Q: The target is arsenate reductase from a Planctomycetota bacterium, with this sequence: MDNVFIHLGTCNTCKKIWQQLGAKAQKKLTQRELKSAPLKPGEVDALKKLAGSYEALFSRRSQQIKKLGLDVKSFGEKDFRKYILEHYSFLKRPVVVVDGNIFIGNAKAAVDGAKAAL

The starting minibinder is: GKKLKAKDAGLTDPQVTAFAYNVFQKMRADKIKPDFDNLNSPESKKAMDKVLNKYRKKTKKKYGLSDKEQYDALAIGLELYPDFYKEEWNQ

A: Structures and outcomes here are computed rather than measured, with each effect resting on how a structure prediction model scores the interface.

Q: What comes of tryptophan in place of Tyr21 and glutamine in place of Asn22, in the binder's first helix?

A: The pair is far inferior by the score. Originally, Tyr21 lies against target Ile102, Phe103, Ala109 and Ala110 and hydrogen-bonds to the Ile104 backbone, while Asn22 bonds to the Ile102 backbone. With both enlarged, the binder cannot be placed reliably, and neither substitution can be blamed alone.

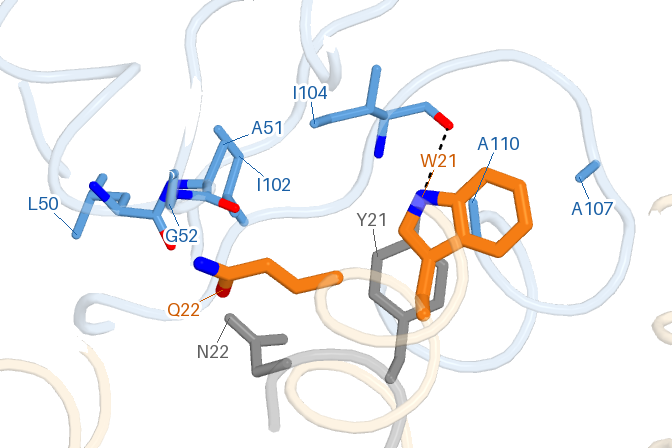
Tryptophan and glutamine in place of Tyr21 and Asn22 near target Ile102 and Ile104, with old side chains gray, new ones orange and target residues blue. Throughout, dashed lines are the polar contacts of just the one model drawn; the description keeps to bonds found in a majority of the models.

Q: And glutamate in place of Tyr81, in a binder loop, with tyrosine in place of Phe84, in the fourth helix?

A: By the score, this is far inferior to the start. Tyr81 had hydrogen-bonded to target Asp112, and Phe84 had touched target Ala107 and Ala109; now no dependable arrangement emerges. Glutamate might repel Asp112, though this step does not isolate it.

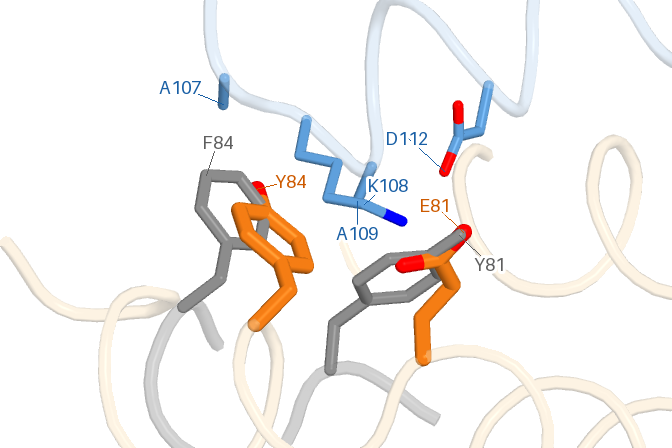
Glutamate and tyrosine in place of Tyr81 and Phe84, near target Ala107, Ala109 and Asp112.

Q: What about only isoleucine in place of Tyr81?

A: That too is far inferior by the score. The binder's position becomes uncertain, perhaps because isoleucine has neither the ring that covers target Lys108, Ala109 and Asp112 nor a hydroxyl to bond with Asp112.

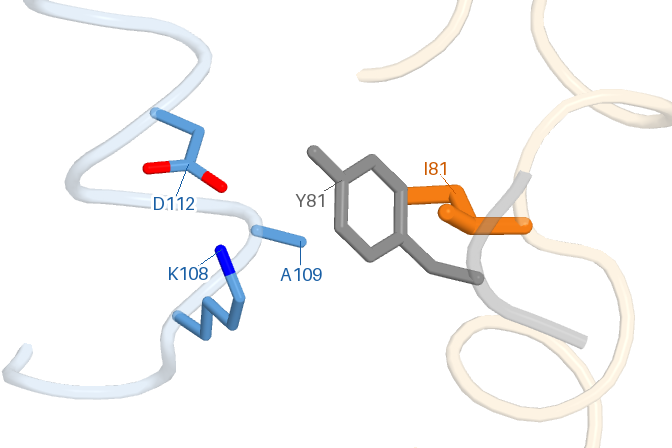
Isoleucine in place of Tyr81, beside target Lys108, Ala109 and Asp112.

Q: How does isoleucine in place of Thr17, in the first helix, fare?

A: It is superior by the score and becomes the incumbent, the design that further steps build on. Isoleucine keeps threonine's contact with target Asp112 and also reaches Ala116, whose methyl group plausibly suits a nonpolar neighbor.

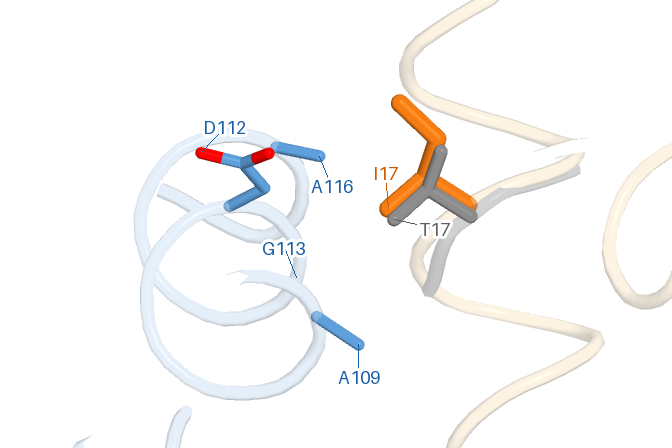
Isoleucine in place of Thr17, with target Asp112 and Ala116.

Q: What does lysine in place of Asn22 do?

A: The result is far inferior by the score. Asparagine rested against target Asn101, whereas lysine only grazes target Leu50, and binder Tyr21, Lys26 and Ala29 lose contacts too. A long, charged side chain seems ill suited beside this target strand.

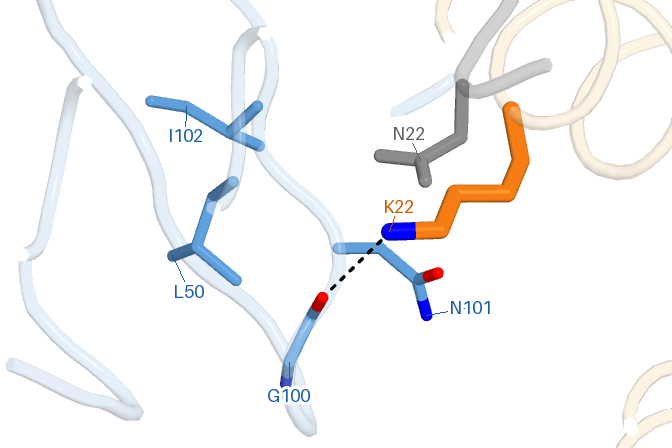
Lysine in place of Asn22, near target Leu50, Asn101 and Ile102.

Q: Suppose the binder has leucine in place of Gln25, in the first helix, and tyrosine in place of Phe84?

A: Far superior by the score, this becomes the incumbent with both substitutions. Leu25 keeps glutamine's contact with target Ala51 and adds Ile104, while Tyr84 meets the same alanines as phenylalanine. Better nonpolar packing is a plausible reason, but this step alone cannot divide the credit.

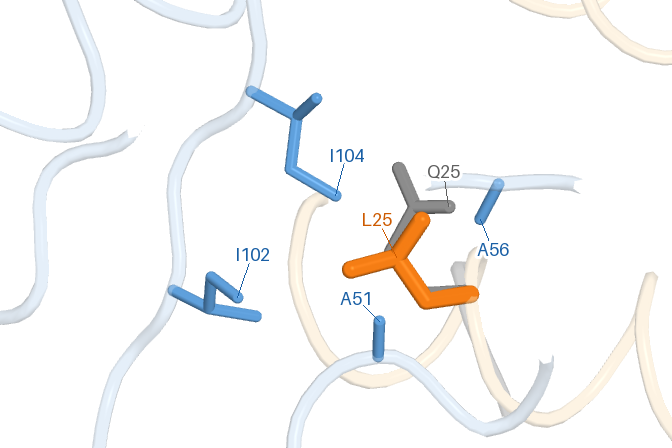
Leucine in place of Gln25, with target Ala51 and Ile104.

Q: Further along the first helix, what about tyrosine in place of Arg28?

A: It is inferior by the score. Arginine forms a salt bridge with target Glu55, despite the like charge of target Arg60 nearby. Tyrosine hydrogen-bonds to Glu55 and touches target Ala56, and binder Lys31 picks up a bridge to Glu55, but these apparently do not compensate.

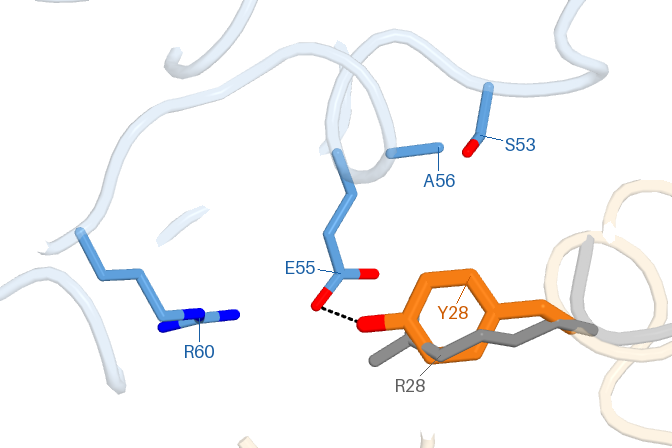
Tyrosine in place of Arg28, near target Glu55, Ala56 and Arg60.

Q: And histidine in place of Asn22?

A: By the score, the variant is far inferior. Histidine keeps the bond to the target's Ile102 backbone and adds contact with Phe103, yet binder Ala18, Tyr21 and Lys26 lose their respective contacts with target Phe103, Ile102 and Lys49. Accommodating the ring may unseat the helix.

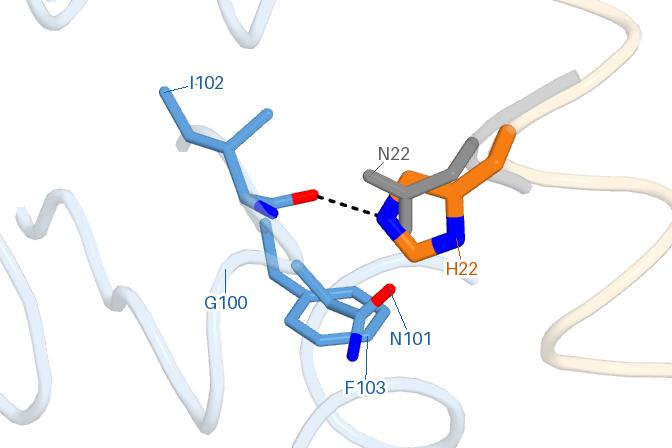
Histidine in place of Asn22, beside target Asn101, Ile102 and Phe103.

Q: In the second helix, what follows from arginine in place of Lys62?

A: The two are comparable by the score, so lysine stays. Either positive residue touches target Gly100 and hydrogen-bonds to its backbone.

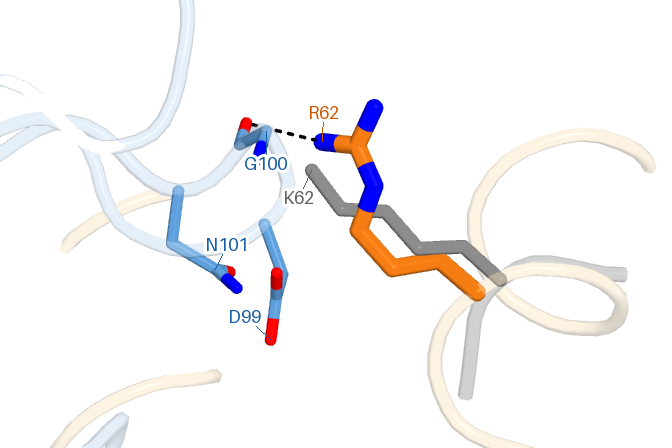
Arginine in place of Lys62, at target Gly100.

Q: How about tryptophan in place of Asn22, with aspartate in place of Glu88 in the fourth helix?

A: Together they are inferior by the score. Asp88 preserves the salt bridge to target Lys92, but Trp22 gives up target Asn101 and Ile102 without finding a stable partner. Binder Ala18, Tyr21 and Lys26 lose contacts while Tyr84 and Tyr85 gain some. That suggests a shifted fit, with neither substitution's share isolated.

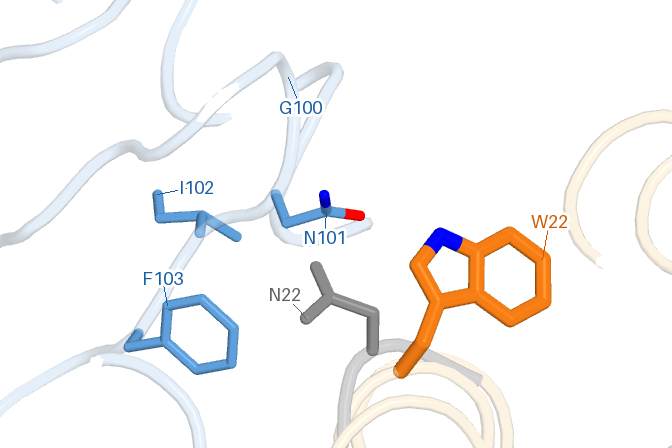
Tryptophan in place of Asn22, near target Asn101 and Ile102.

Q: What happens with leucine in place of Tyr21?

A: It comes out about level by the score, and the incumbent stands. Leucine retains target Phe103 and Ala109 but drops tyrosine's other contacts, including the Ile104 backbone bond. Covering that nonpolar patch may be this position's main job.

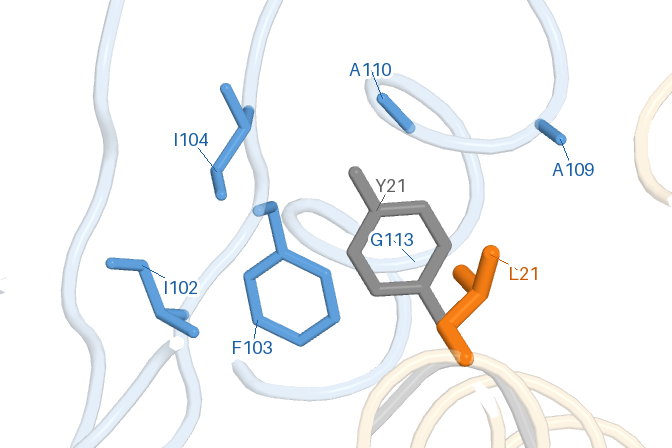
Leucine in place of Tyr21, with target Phe103, Ile104 and Ala109.

Q: And proline in place of Tyr85, in the fourth helix?

A: That step is inferior by the score. Tyrosine only brushes target Ala109, and proline makes no lasting contact. Binder Ala18, Tyr21 and Asn22 also lose contacts, so proline may distort its helix and disturb the wider fit.

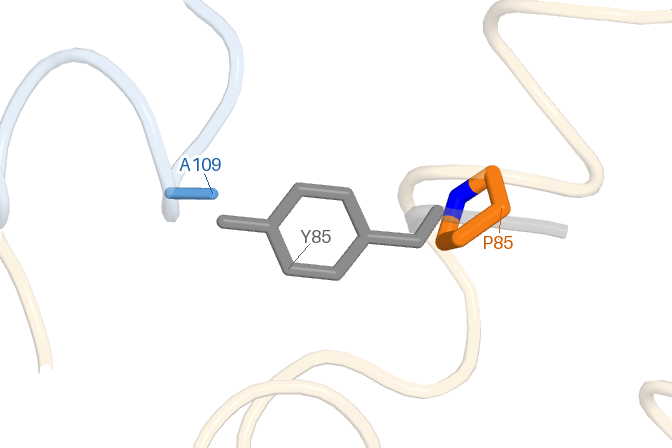
Proline in place of Tyr85, near target Ala109.

Q: What of phenylalanine in place of Tyr84, restoring the original residue?

A: The designs are roughly equal by the score, and Tyr84 remains. Both rings lie against target Ala107 and Ala109. The hydroxyl therefore seems dispensable, which points to Leu25 as the source of the earlier large gain.

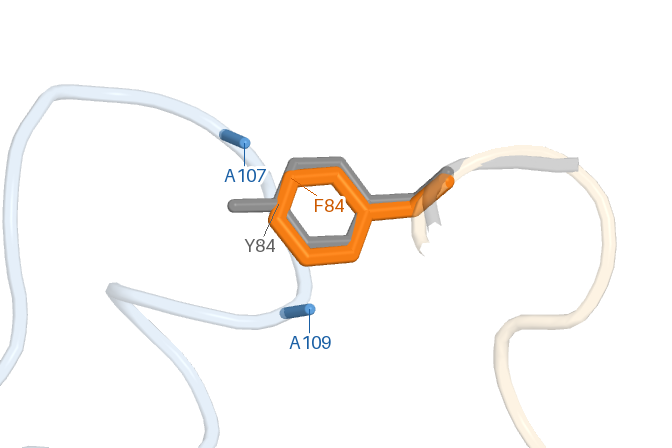
Phenylalanine in place of Tyr84, beside target Ala107 and Ala109.

Q: How does tryptophan in place of Leu25 compare?

A: It is far inferior by the score. Tryptophan leaves target Ala51 and Ile104 and meets Ala56 instead, probably because it is too bulky for the space leucine fills.

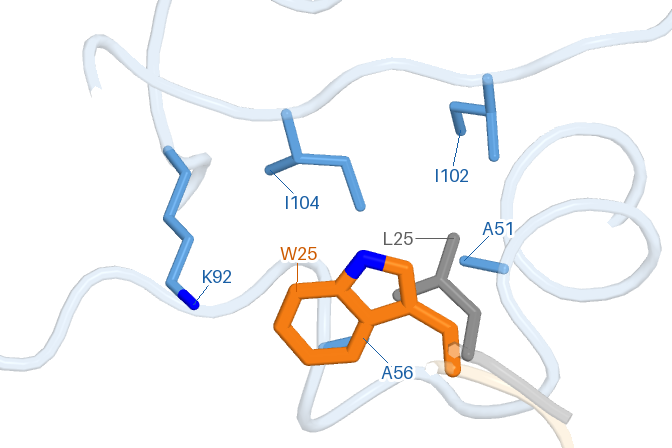
Tryptophan in place of Leu25, among target Ala51, Ala56 and Ile104.

Q: Back in the loop, what about proline in place of Tyr81?

A: Proline proves far inferior by the score. Tyrosine's contacts with target Lys108, Ala109 and Asp112 vanish, as do the salt bridges of binder Arg28 and Glu88. As with glutamate and isoleucine, losing the ring and its hydroxyl may remove an anchor.

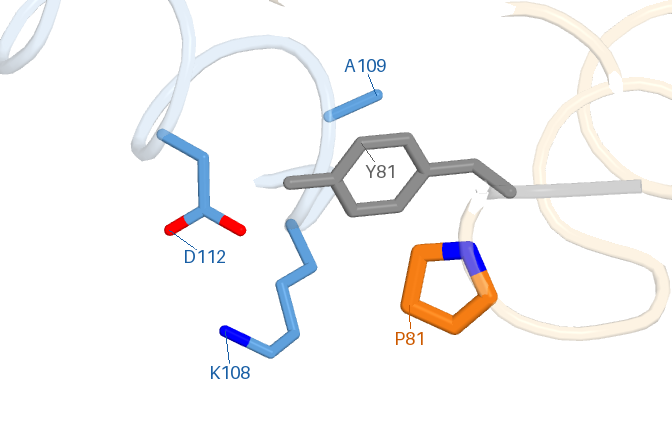
Proline in place of Tyr81, near target Lys108, Ala109 and Asp112.

Q: And threonine in place of Lys26, in the first helix?

A: By the score, it is inferior. Lysine hydrogen-bonds to the backbone of target Lys49 and Leu50, while threonine, presumably too short to reach, has no consistent contact.

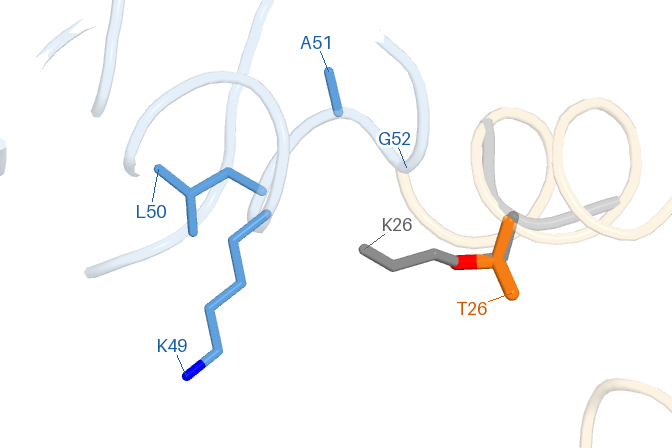
Threonine in place of Lys26, with target Lys49 and Leu50.

Q: What does alanine in place of Pro14, early in that helix, change?

A: The design is essentially unchanged by the score, so proline is kept. Either small residue rests against target Ala116.

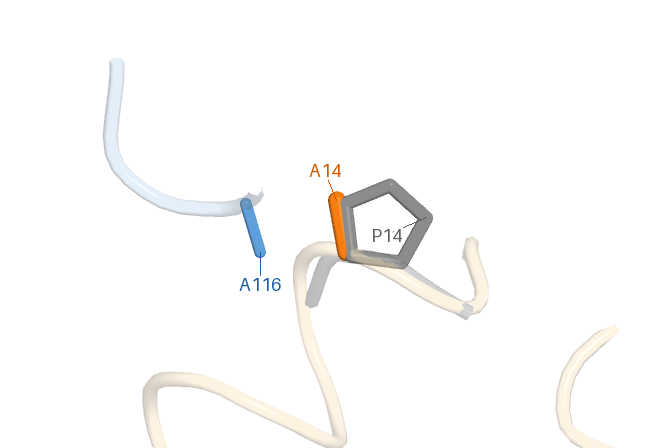
Alanine in place of Pro14, beside target Ala116.

Q: What results from histidine in place of Leu25?

A: This design is far inferior by the score. Histidine loses target Ile104 and only skims Ala51 and Ala56, while binder Ala18 parts from target Phe103. A polar ring appears poorly matched to this nonpolar spot.

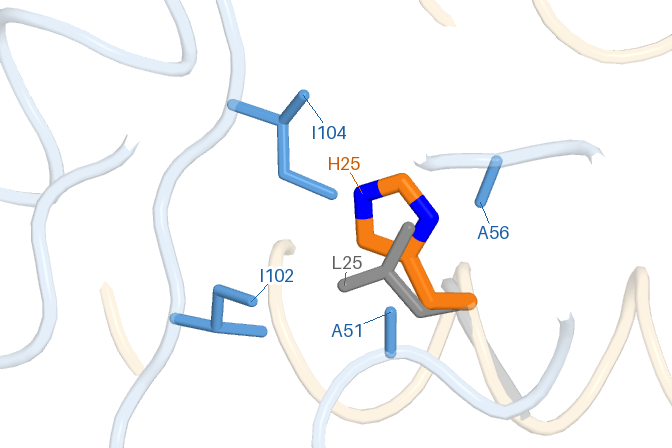
Histidine in place of Leu25, near target Ala51, Ala56 and Ile104.

Q: And valine in place of Ala18, also in the first helix?

A: Valine is superior by the score and joins the incumbent. Alanine touched only target Phe103; valine also reaches Asn101, Ala116 and Ala117. Filling this space between the target's strand and helix seems to outweigh the packing lost by binder Ile17 and Tyr63.

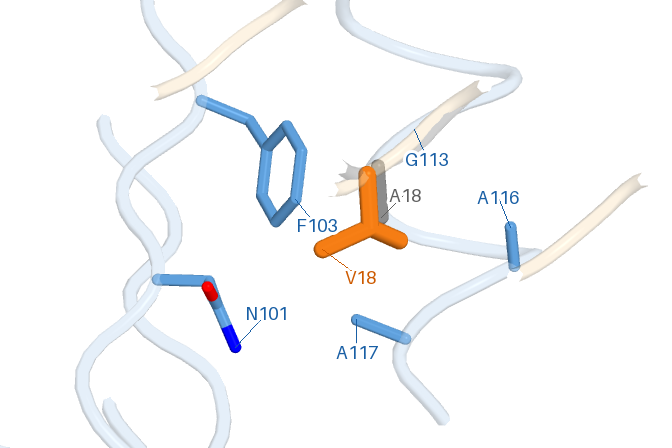
Valine in place of Ala18, among target Asn101, Phe103, Ala116 and Ala117.

Q: Which design is best overall?

A: The one carrying Ile17, Val18, Leu25 and Tyr84 is far superior to the start by the score, and its interface is predicted with confidence: GKKLKAKDAGLTDPQVIVFAYNVFLKMRADKIKPDFDNLNSPESKKAMDKVLNKYRKKTKKKYGLSDKEQYDALAIGLELYPDYYKEEWNQ

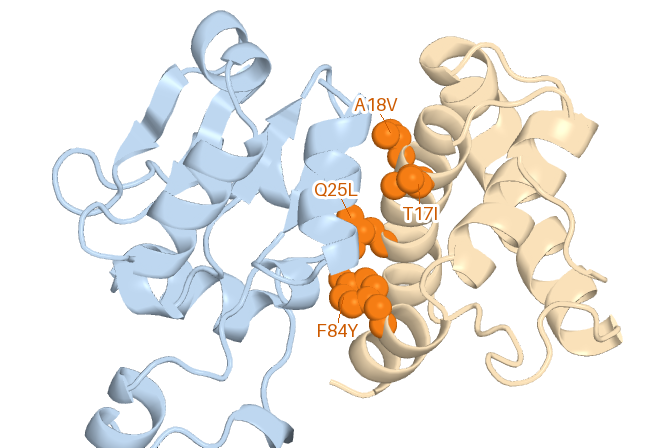
The final complex, with the target pale blue, the binder pale orange and side chains that differ from the start as orange spheres.

Q: What does this target want from a binder?

A: The predictions favor moderately sized aliphatic side chains along the binder's first helix: isoleucine at 17 against target Ala116, valine at 18 against target Phe103 and nearby alanines, and leucine at 25 against target Ala51 and Ile104. Around them, they favor keeping binder Asn22 and Lys26 for hydrogen bonds to the target's backbone, Arg28 for its salt bridge with target Glu55, and Tyr81 for packing and bonding at target Asp112.

They leave room for alanine at binder position 14, leucine at 21, arginine at 62 and phenylalanine at 84, each taken singly. They disfavor larger residues at 22, bulky or polar rings at 25, a short side chain at 26, tyrosine at 28, proline at 85 and every replacement tried for Tyr81.